A tryptophan on an exposed strand marks one end of the binding site on this target, a phage ABA sandwich domain-containing protein from Sinorhizobium.

Target sequence: MLISDLIEEIEALKRANRDVDVKIALTVGWQRKVELENQREGSRNVVWYWQGEATGKLPPFTASVDAALQLLGAVCGRFVGGISWVGDKDEKLATVSIVGHKYCHASTPALALCATALRIKQSHLNDD

Starting minibinder, 68 residues: MKIKPKLIMLHVKAKKGDKGLKERLKKELKELGLEEAIEVAELFVEMVKEGDHPIIFFKFELEEVEEN

Predicted structure:
């Protein structure tokens, strides 16, 4: 249910959204630690971890196709597929199709990949 | 024993009206080890009828690398 709500949120976005990046990360199993290194005023060192390894700043899943592919790789150890999109048109839609999974549409390729990654995560949780 | 991520990508600029697009994509996908993506290519070739489409094909896998 929570994953379904996030998927719908991603599919409704028109642009990248950093708060959604955080929701995605926490949903799929990234961990956030607040570290007070350097002790700058108004500055917190937020460090993200994937499976115990620090990745530093959270990858920009909704803004970058490369980051979204990393997300998909973190969720799914093997995938084959493709992305197609119409460039800078007002009604553009990006489509992601992964073999063996339902394809997704979103406003950008990165958003479509994020939605796809969460649908695959959801399918893994539902198998048991 | 090691686990090695492997990502293969093919970037295509698909143009409306390209008569040889479908067959050329099938050949390129096969040559790159992306044969499983041919069904995806067929889907996207139909979508190109609505206009030019950039397409990225990809294969990702985590393989255990066994050393003899």
């Amino acid at each position: 249910m929570l994953i379904s709500d996030l998927i719908e949120e991603i599919e409704a976005l028109k642009r990248a959204n950093r708060d959604v990046d955080v929701k995605i990360a926490l949903t799929v199993g990234w961990q956030r630690k607040v570290e007070l290194e350097n002790q700058r005023e108004g500055s917190r060192n937020v460090v993200w971890y994937w499976q115990g390894e620090a990745t530093g700043k959270l990858p920009p899943f909704t803004a970058s196709v490369d980051a979204a592919l990393q997300l998909l790789g973190a969720v799914c150890g093997r995938f084959v597929g493709g992305i197609s999109w119409v460039g800078d048109k007002d009604e553009k839609l990006a489509t992601v199709s992964i073999v063996g999974h339902k394809y997704c549409h979103a406003s950008t390729p990165a958003l479509a990949l994020c939605a796809t990654a969460l649908r695959i995560k959801q399918s893994h949780l539902n198998d048991d | 024993m090691k686990i090695k991520p492997k990502l293969i990508m093919l970037h295509v600029k698909a143009k409306k009206g390209d008569k040889g697009l479908k067959e050329r994509l099938k050949k390129e996908l096969k040559e790159l080890g992306l044969e499983e993506a041919i069904e995806v290519a067929e889907l996207f070739v139909e979508m190109v009828k609505e206009g030019d489409h950039p397409i990225i094909f990809f294969k990702f896998e985590l393989e255990e690398v066994e050393e003899n």

All structures and binding outcomes here are computed, not measured. The binder's second strand pairs, backbone to backbone, with the target strand running from Phe79 to Trp85, while its second helix lies against the target's sheet. Each variant is made from and compared with the reference, the best design so far. Mutations carry forward only when a variant becomes the reference.

Q: Phenylalanine 58 to isoleucine comes with lysine 59 to glutamate. On the binder's pairing strand, Phe58 nestles among target Leu69, Phe79, Ile83 and Ile98, and Lys59 lies on Val80 near the like-charged Arg78. Does the pair raise binding?

A: It doesn't; predicted binding falls sharply. No reliable bound arrangement emerges, so contacts cannot explain the loss, and neither mutation can be singled out.

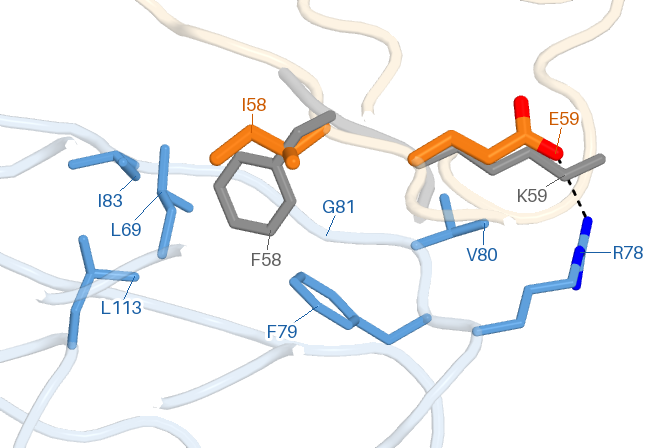
Phenylalanine 58 to isoleucine and lysine 59 to glutamate, with old side chains gray, new ones orange, and target residues including Arg78 and Phe79 blue. Each close-up shows one of several predicted models, with close polar atoms joined by dashes; some don't hold up in repeat predictions, and the text doesn't count them.

Q: What happens with isoleucine 56 to proline plus phenylalanine 60 to arginine? On the same strand, Ile56 touches target Trp85, and Phe60 touches Gly73, Gly77 and Phe79.

A: Binding likely goes far down. Arg60 hydrogen-bonds to the backbone of target Gly73 and Cys76, but Pro56 leaves Trp85 for Ile83, and nearby hydrogen bonds to Ser84 and Trp85 vanish. Proline, lacking an amide hydrogen, may disturb strand pairing, though its effect is not isolated.

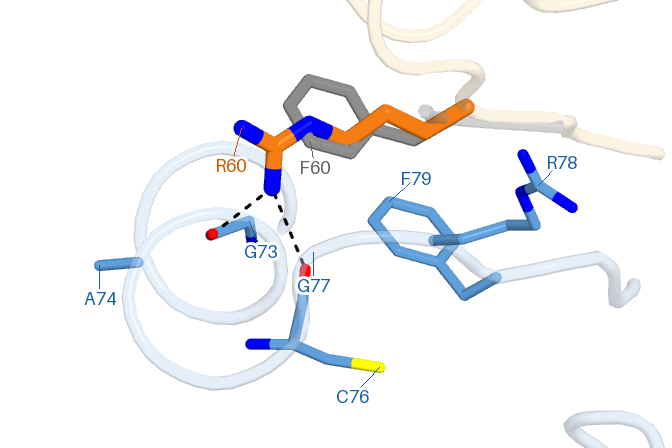
Phenylalanine 60 to arginine, near target Gly73, Cys76 and Phe79.

Q: How does isoleucine 56 to leucine, against target Trp85, alter recognition?

A: Predicted recognition is essentially unchanged. Leucine keeps that contact and the backbone bond to target Ile83, suggesting either aliphatic shape serves.

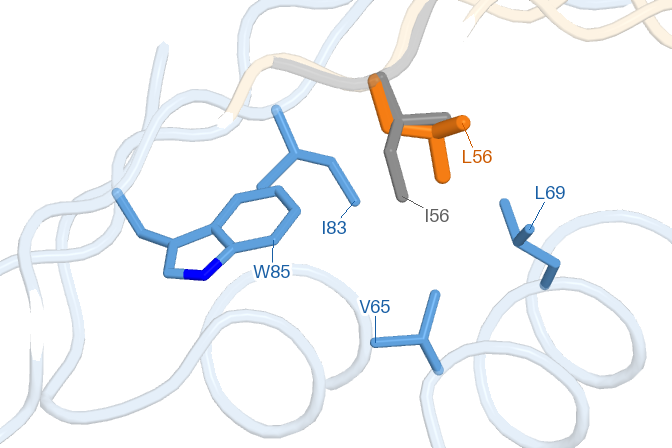
Isoleucine 56 to leucine, beside target Ile83 and Trp85.

Q: Is binding worse or better with phenylalanine 60 to isoleucine, replacing the ring over target Gly73, Gly77 and Phe79?

A: Far worse, in the prediction. Ile60 holds Phe79 but loses both glycines, and binder Glu36 loses its salt bridge to target Arg78. A side chain branching so near the backbone may fit poorly here.

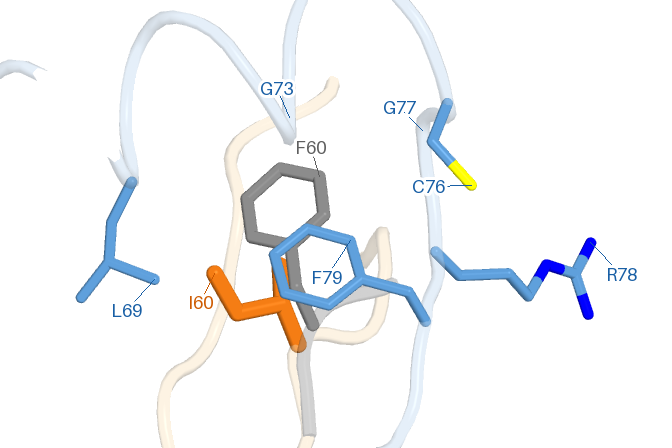
Phenylalanine 60 to isoleucine, near target Gly73, Gly77 and Phe79.

Q: Does phenylalanine 58 to methionine, in the hydrophobic patch around target Phe79, raise binding?

A: It doesn't; computed binding is flat. Methionine loses target Ile98 but still reaches Leu69, Phe79 and Ile83, so a flexible nonpolar chain seems an adequate substitute.

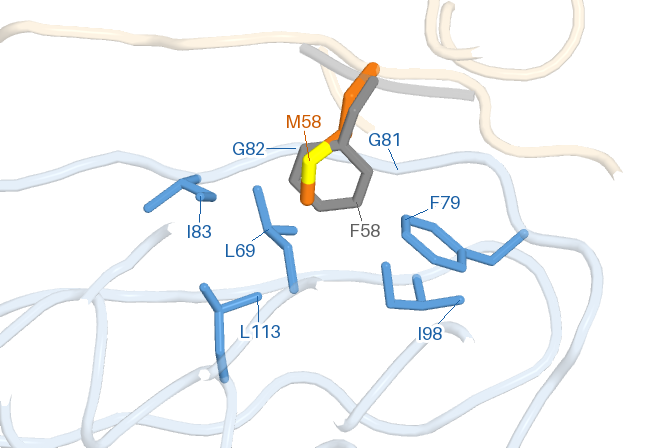
Phenylalanine 58 to methionine, among target Leu69, Phe79 and Ile83.

Q: What happens with glutamate 61 to valine, at a strand position that only grazes target Gly77 and Arg78?

A: Binding likely stays put. Valine rests against Arg78, apparently to little benefit.

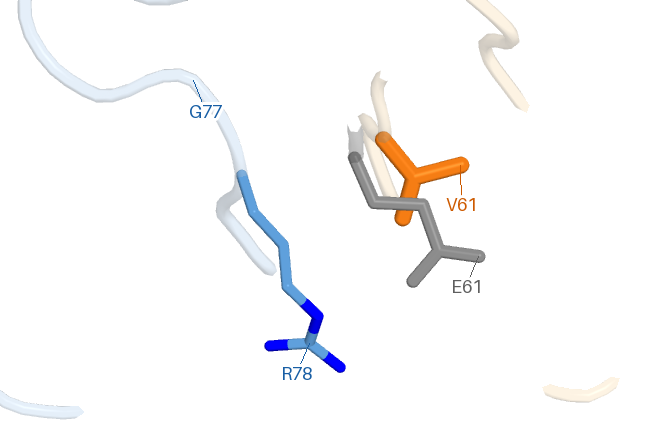
Glutamate 61 to valine, beside target Gly77 and Arg78.

Q: How does proline 54 to glutamate alter recognition? The proline lies against target Trp85 and shares a backbone hydrogen bond with it.

A: Predicted recognition improves, and this variant becomes the reference. Glu54 keeps both interactions. Binder His53 and Ile55 now press against target Ser84, although His53 loses its hydrogen bond there. Removing proline's backbone constraint may let the strand settle better.

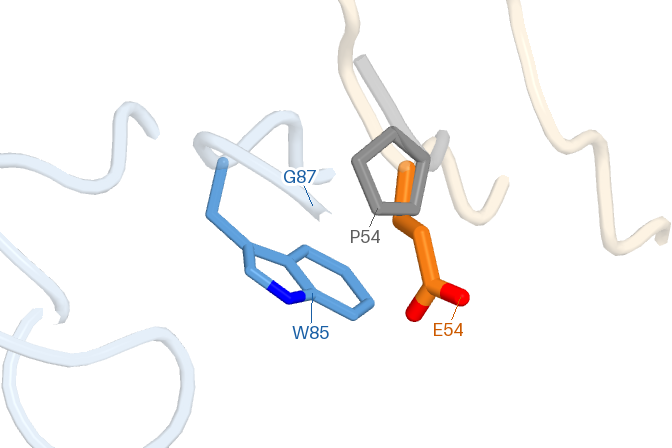
Proline 54 to glutamate, beside target Trp85 and Gly87.

Q: Is binding worse or better with glutamate 39 to glutamine, where the binder's helix meets target Val99?

A: Neither; it is predicted to hold steady. Gln39 only brushes Val99, suggesting that neither this contact nor the charge matters much.

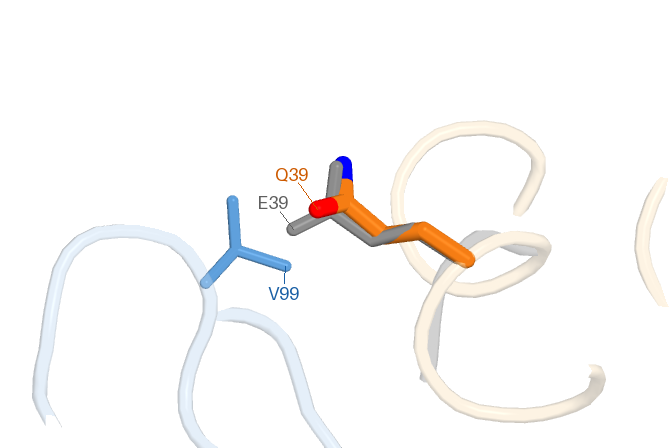
Glutamate 39 to glutamine, near target Val99.

Q: Does glutamate 54 to phenylalanine, against target Trp85, raise binding?

A: It doesn't; modelled binding is flat. The ring keeps Trp85 and adds target Gly87, but extra surface here appears to earn little.

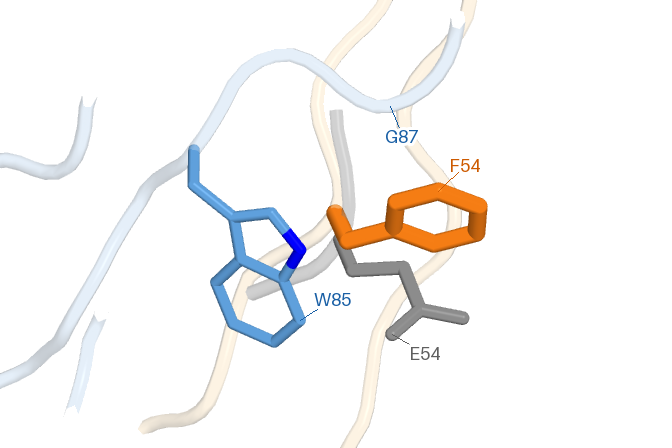
Glutamate 54 to phenylalanine, beside target Trp85 and Gly87.

Q: What happens with phenylalanine 60 to leucine, over target Gly73, Gly77 and Phe79?

A: Binding likely stays put. Leucine loses the same glycine contacts and neighbouring salt bridge as isoleucine, so those losses alone cannot explain isoleucine's drop. Branching farther from the backbone may help, as may a new contact between binder Leu62 and target Arg78.

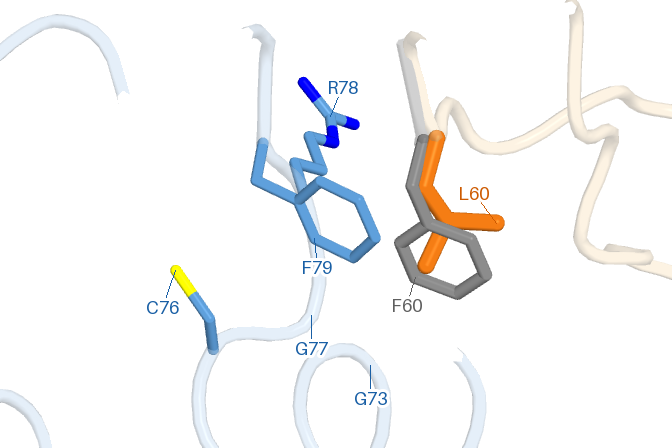
Phenylalanine 60 to leucine, near target Gly73, Arg78 and Phe79.

Q: How does glutamate 54 to isoleucine, next to target Trp85, alter recognition?

A: Computed recognition is unchanged. The packing and backbone bond with Trp85 persist, supporting the idea that the earlier gain comes from removing proline rather than adding charge.

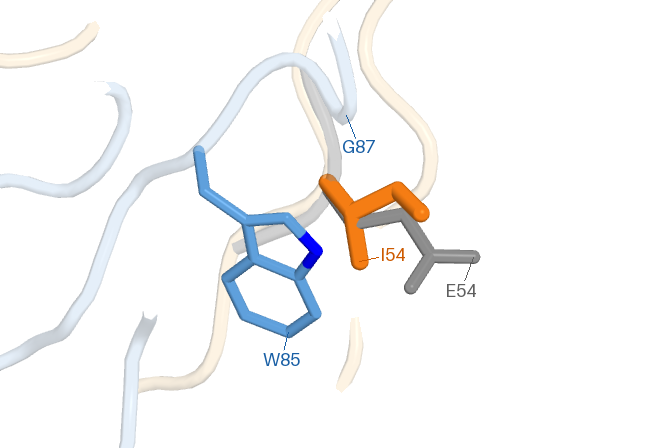
Glutamate 54 to isoleucine, beside target Trp85 and Gly87.

Q: Is binding worse or better with glutamate 36 to aspartate plus glutamate 54 to arginine? Helix residue Glu36 pairs with target Arg78 and touches Val80, while Glu54 meets Trp85.

A: Neither, by prediction. The shorter Asp36 keeps Val80 but drops the salt bridge, and Arg54 retains Trp85. Unless the effects cancel, both the bridge and the negative charge at 54 seem dispensable.

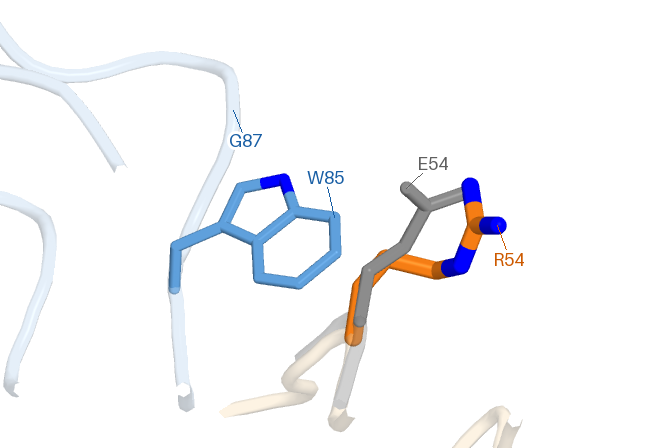
Glutamate 54 to arginine, beside target Trp85 and Gly87.

Q: Does phenylalanine 58 to histidine, among target Leu69, Phe79, Ile83 and Ile98, raise binding?

A: It doesn't; it lowers predicted binding. Histidine keeps every contact except Ile98, so the cost probably lies in burying a polar ring among nonpolar residues.

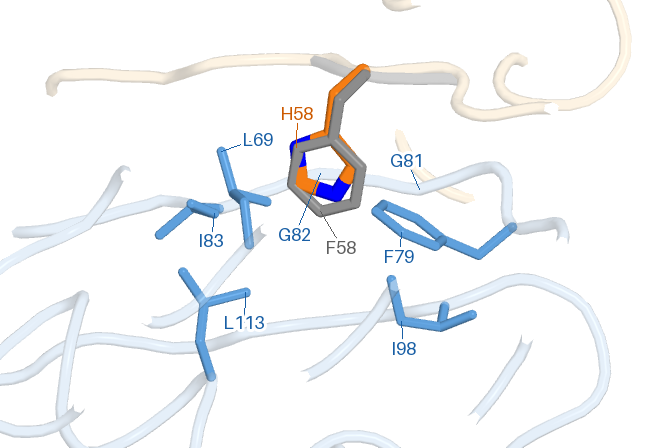
Phenylalanine 58 to histidine, among target Leu69, Phe79 and Ile98.

Q: What happens with alanine 37 to threonine plus phenylalanine 58 to leucine? Helix residue Ala37 skims target Val80 and Gly81, while Phe58 covers the hydrophobic patch.

A: Binding likely stays put. Thr37 sits more firmly on Val80 and Gly81, while Leu58's packing shrinks to target Phe79. One change may offset the other.

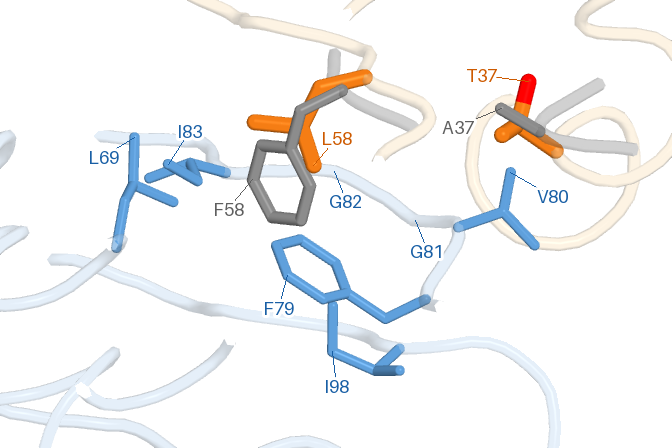
Alanine 37 to threonine and phenylalanine 58 to leucine, near target Phe79, Val80 and Gly81.

Q: With Glu54 now in the binder, how does phenylalanine 58 to methionine, on that same patch, alter recognition?

A: Predicted recognition is again unchanged. Methionine meets target Leu69, Phe79 and Ile83 as before, suggesting that nonpolar character matters more than aromaticity.

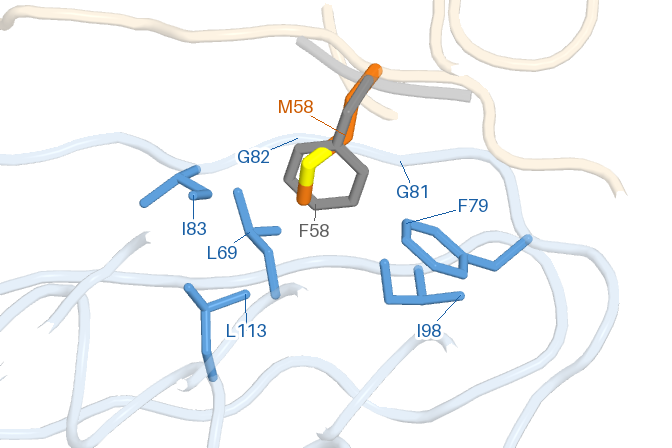
Phenylalanine 58 to methionine, among target Leu69, Phe79 and Ile83.

Q: Is binding worse or better with histidine 53 to arginine plus phenylalanine 60 to arginine? Toward opposite ends of the binder strand, His53 touches target Ser84 and Trp85, and Phe60 covers Gly73, Gly77 and Phe79.

A: Better, by prediction, and this becomes the reference. Arg53 hydrogen-bonds to Ser84 and lies against Trp85 and Val86. Arg60 keeps Gly73 and Phe79 and hydrogen-bonds to the Gly77 backbone. Arginine's long stem and polar tip may suit both spots, though neither mutation can take sole credit. The result also points to Pro56 as the likelier problem in the earlier Arg60 variant.

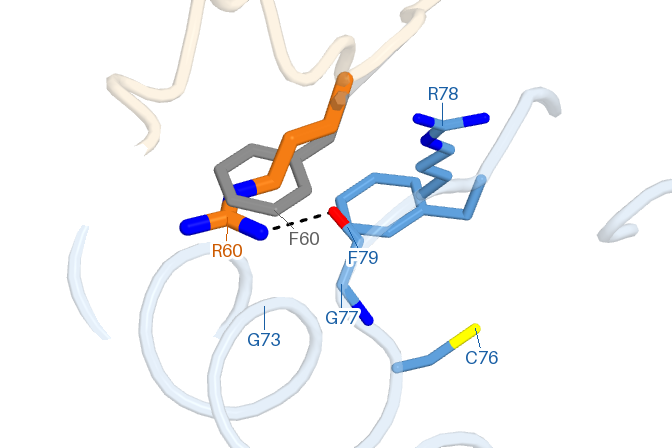
Phenylalanine 60 to arginine, near target Gly73, Gly77 and Phe79.

Q: Does arginine 60 to serine raise binding? The arginine spans target Gly73, Gly77 and Phe79.

A: It doesn't; it lowers computed binding. Serine hydrogen-bonds to the backbone of Gly77 and Phe79 but misses Gly73. Since leucine also misses Gly73 without penalty, serine may simply offer too little bulk.

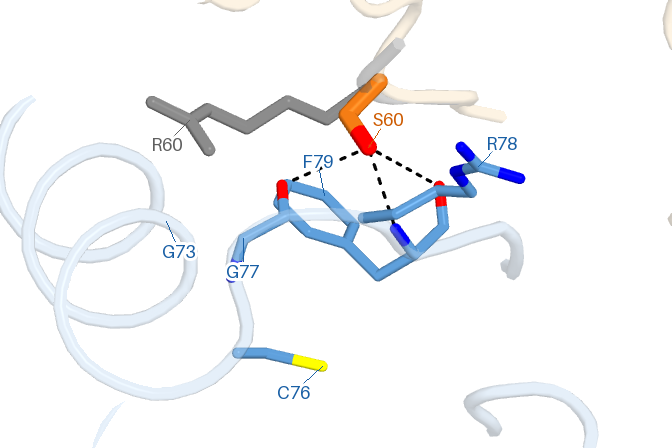
Arginine 60 to serine, near target Gly73, Gly77 and Phe79.

Q: What happens with valine 40 to leucine, where the binder's helix rests on target Gly81 and Ser97?

A: Binding likely goes down. Leucine adds target Gly82, but binder His11, Glu39 and Met47 lose target Trp85, Val99 and Thr95, respectively. The larger side chain may prop the helix away from the sheet.

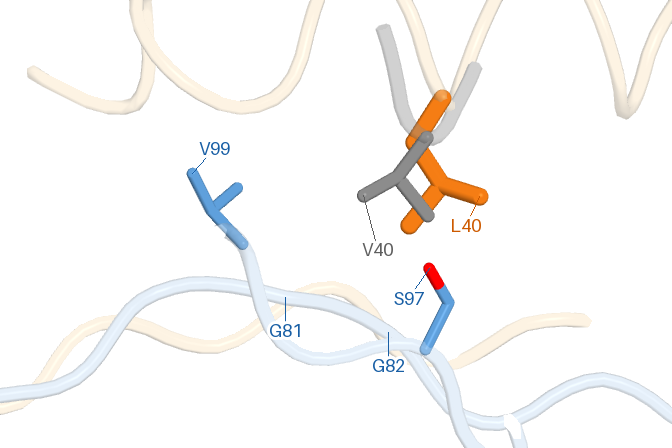
Valine 40 to leucine, near target Gly81, Gly82 and Ser97.

Q: How does glycine 51 to glutamate, at a loop position with no lasting target contact, alter recognition?

A: Modelled recognition is unchanged. Glutamate reaches target Val86, a contact probably too peripheral to matter.

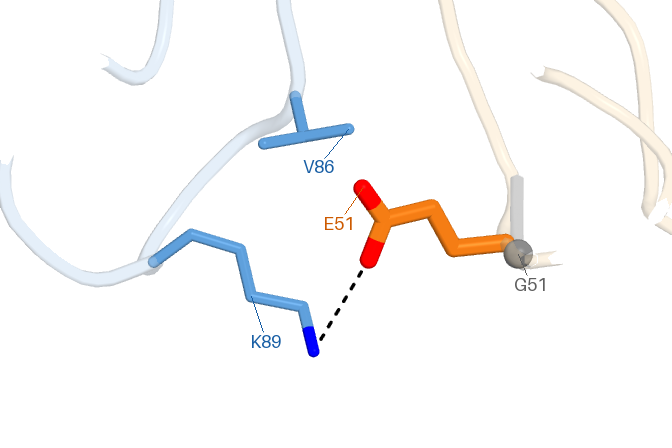
Glycine 51 to glutamate, near target Val86 and Lys89.

The best design carries histidine 53 to arginine, proline 54 to glutamate and phenylalanine 60 to arginine, and is predicted to bind far better than the starting one.

Final sequence: MKIKPKLIMLHVKAKKGDKGLKERLKKELKELGLEEAIEVAELFVEMVKEGDREIIFFKRELEEVEEN

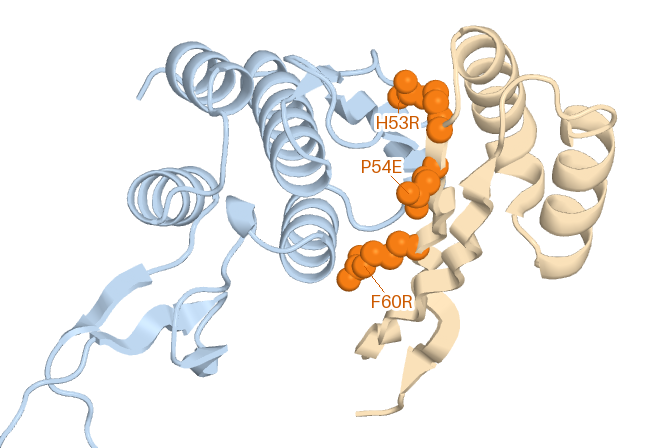
The final complex, with the target pale blue, the binder pale orange and the mutated side chains as orange spheres.

The predictions favor a binder strand that pairs with target Phe79 through Trp85, using the backbone at binder positions 54, 56, 58 and 60. Position 54 accepts varied side chains in place of proline, 56 takes isoleucine or leucine, and 58 prefers a large nonpolar group such as phenylalanine or methionine. Arginines at 53 and 60, favored as a pair, combine packing with hydrogen bonds, and compact valine suits helix position 40.

The predictions disfavor proline at 54, histidine at 58, isoleucine or serine at 60, and leucine at 40. Pro56, Ile58 and Glu59 in the binder also warrant caution, although each appears only alongside another mutation.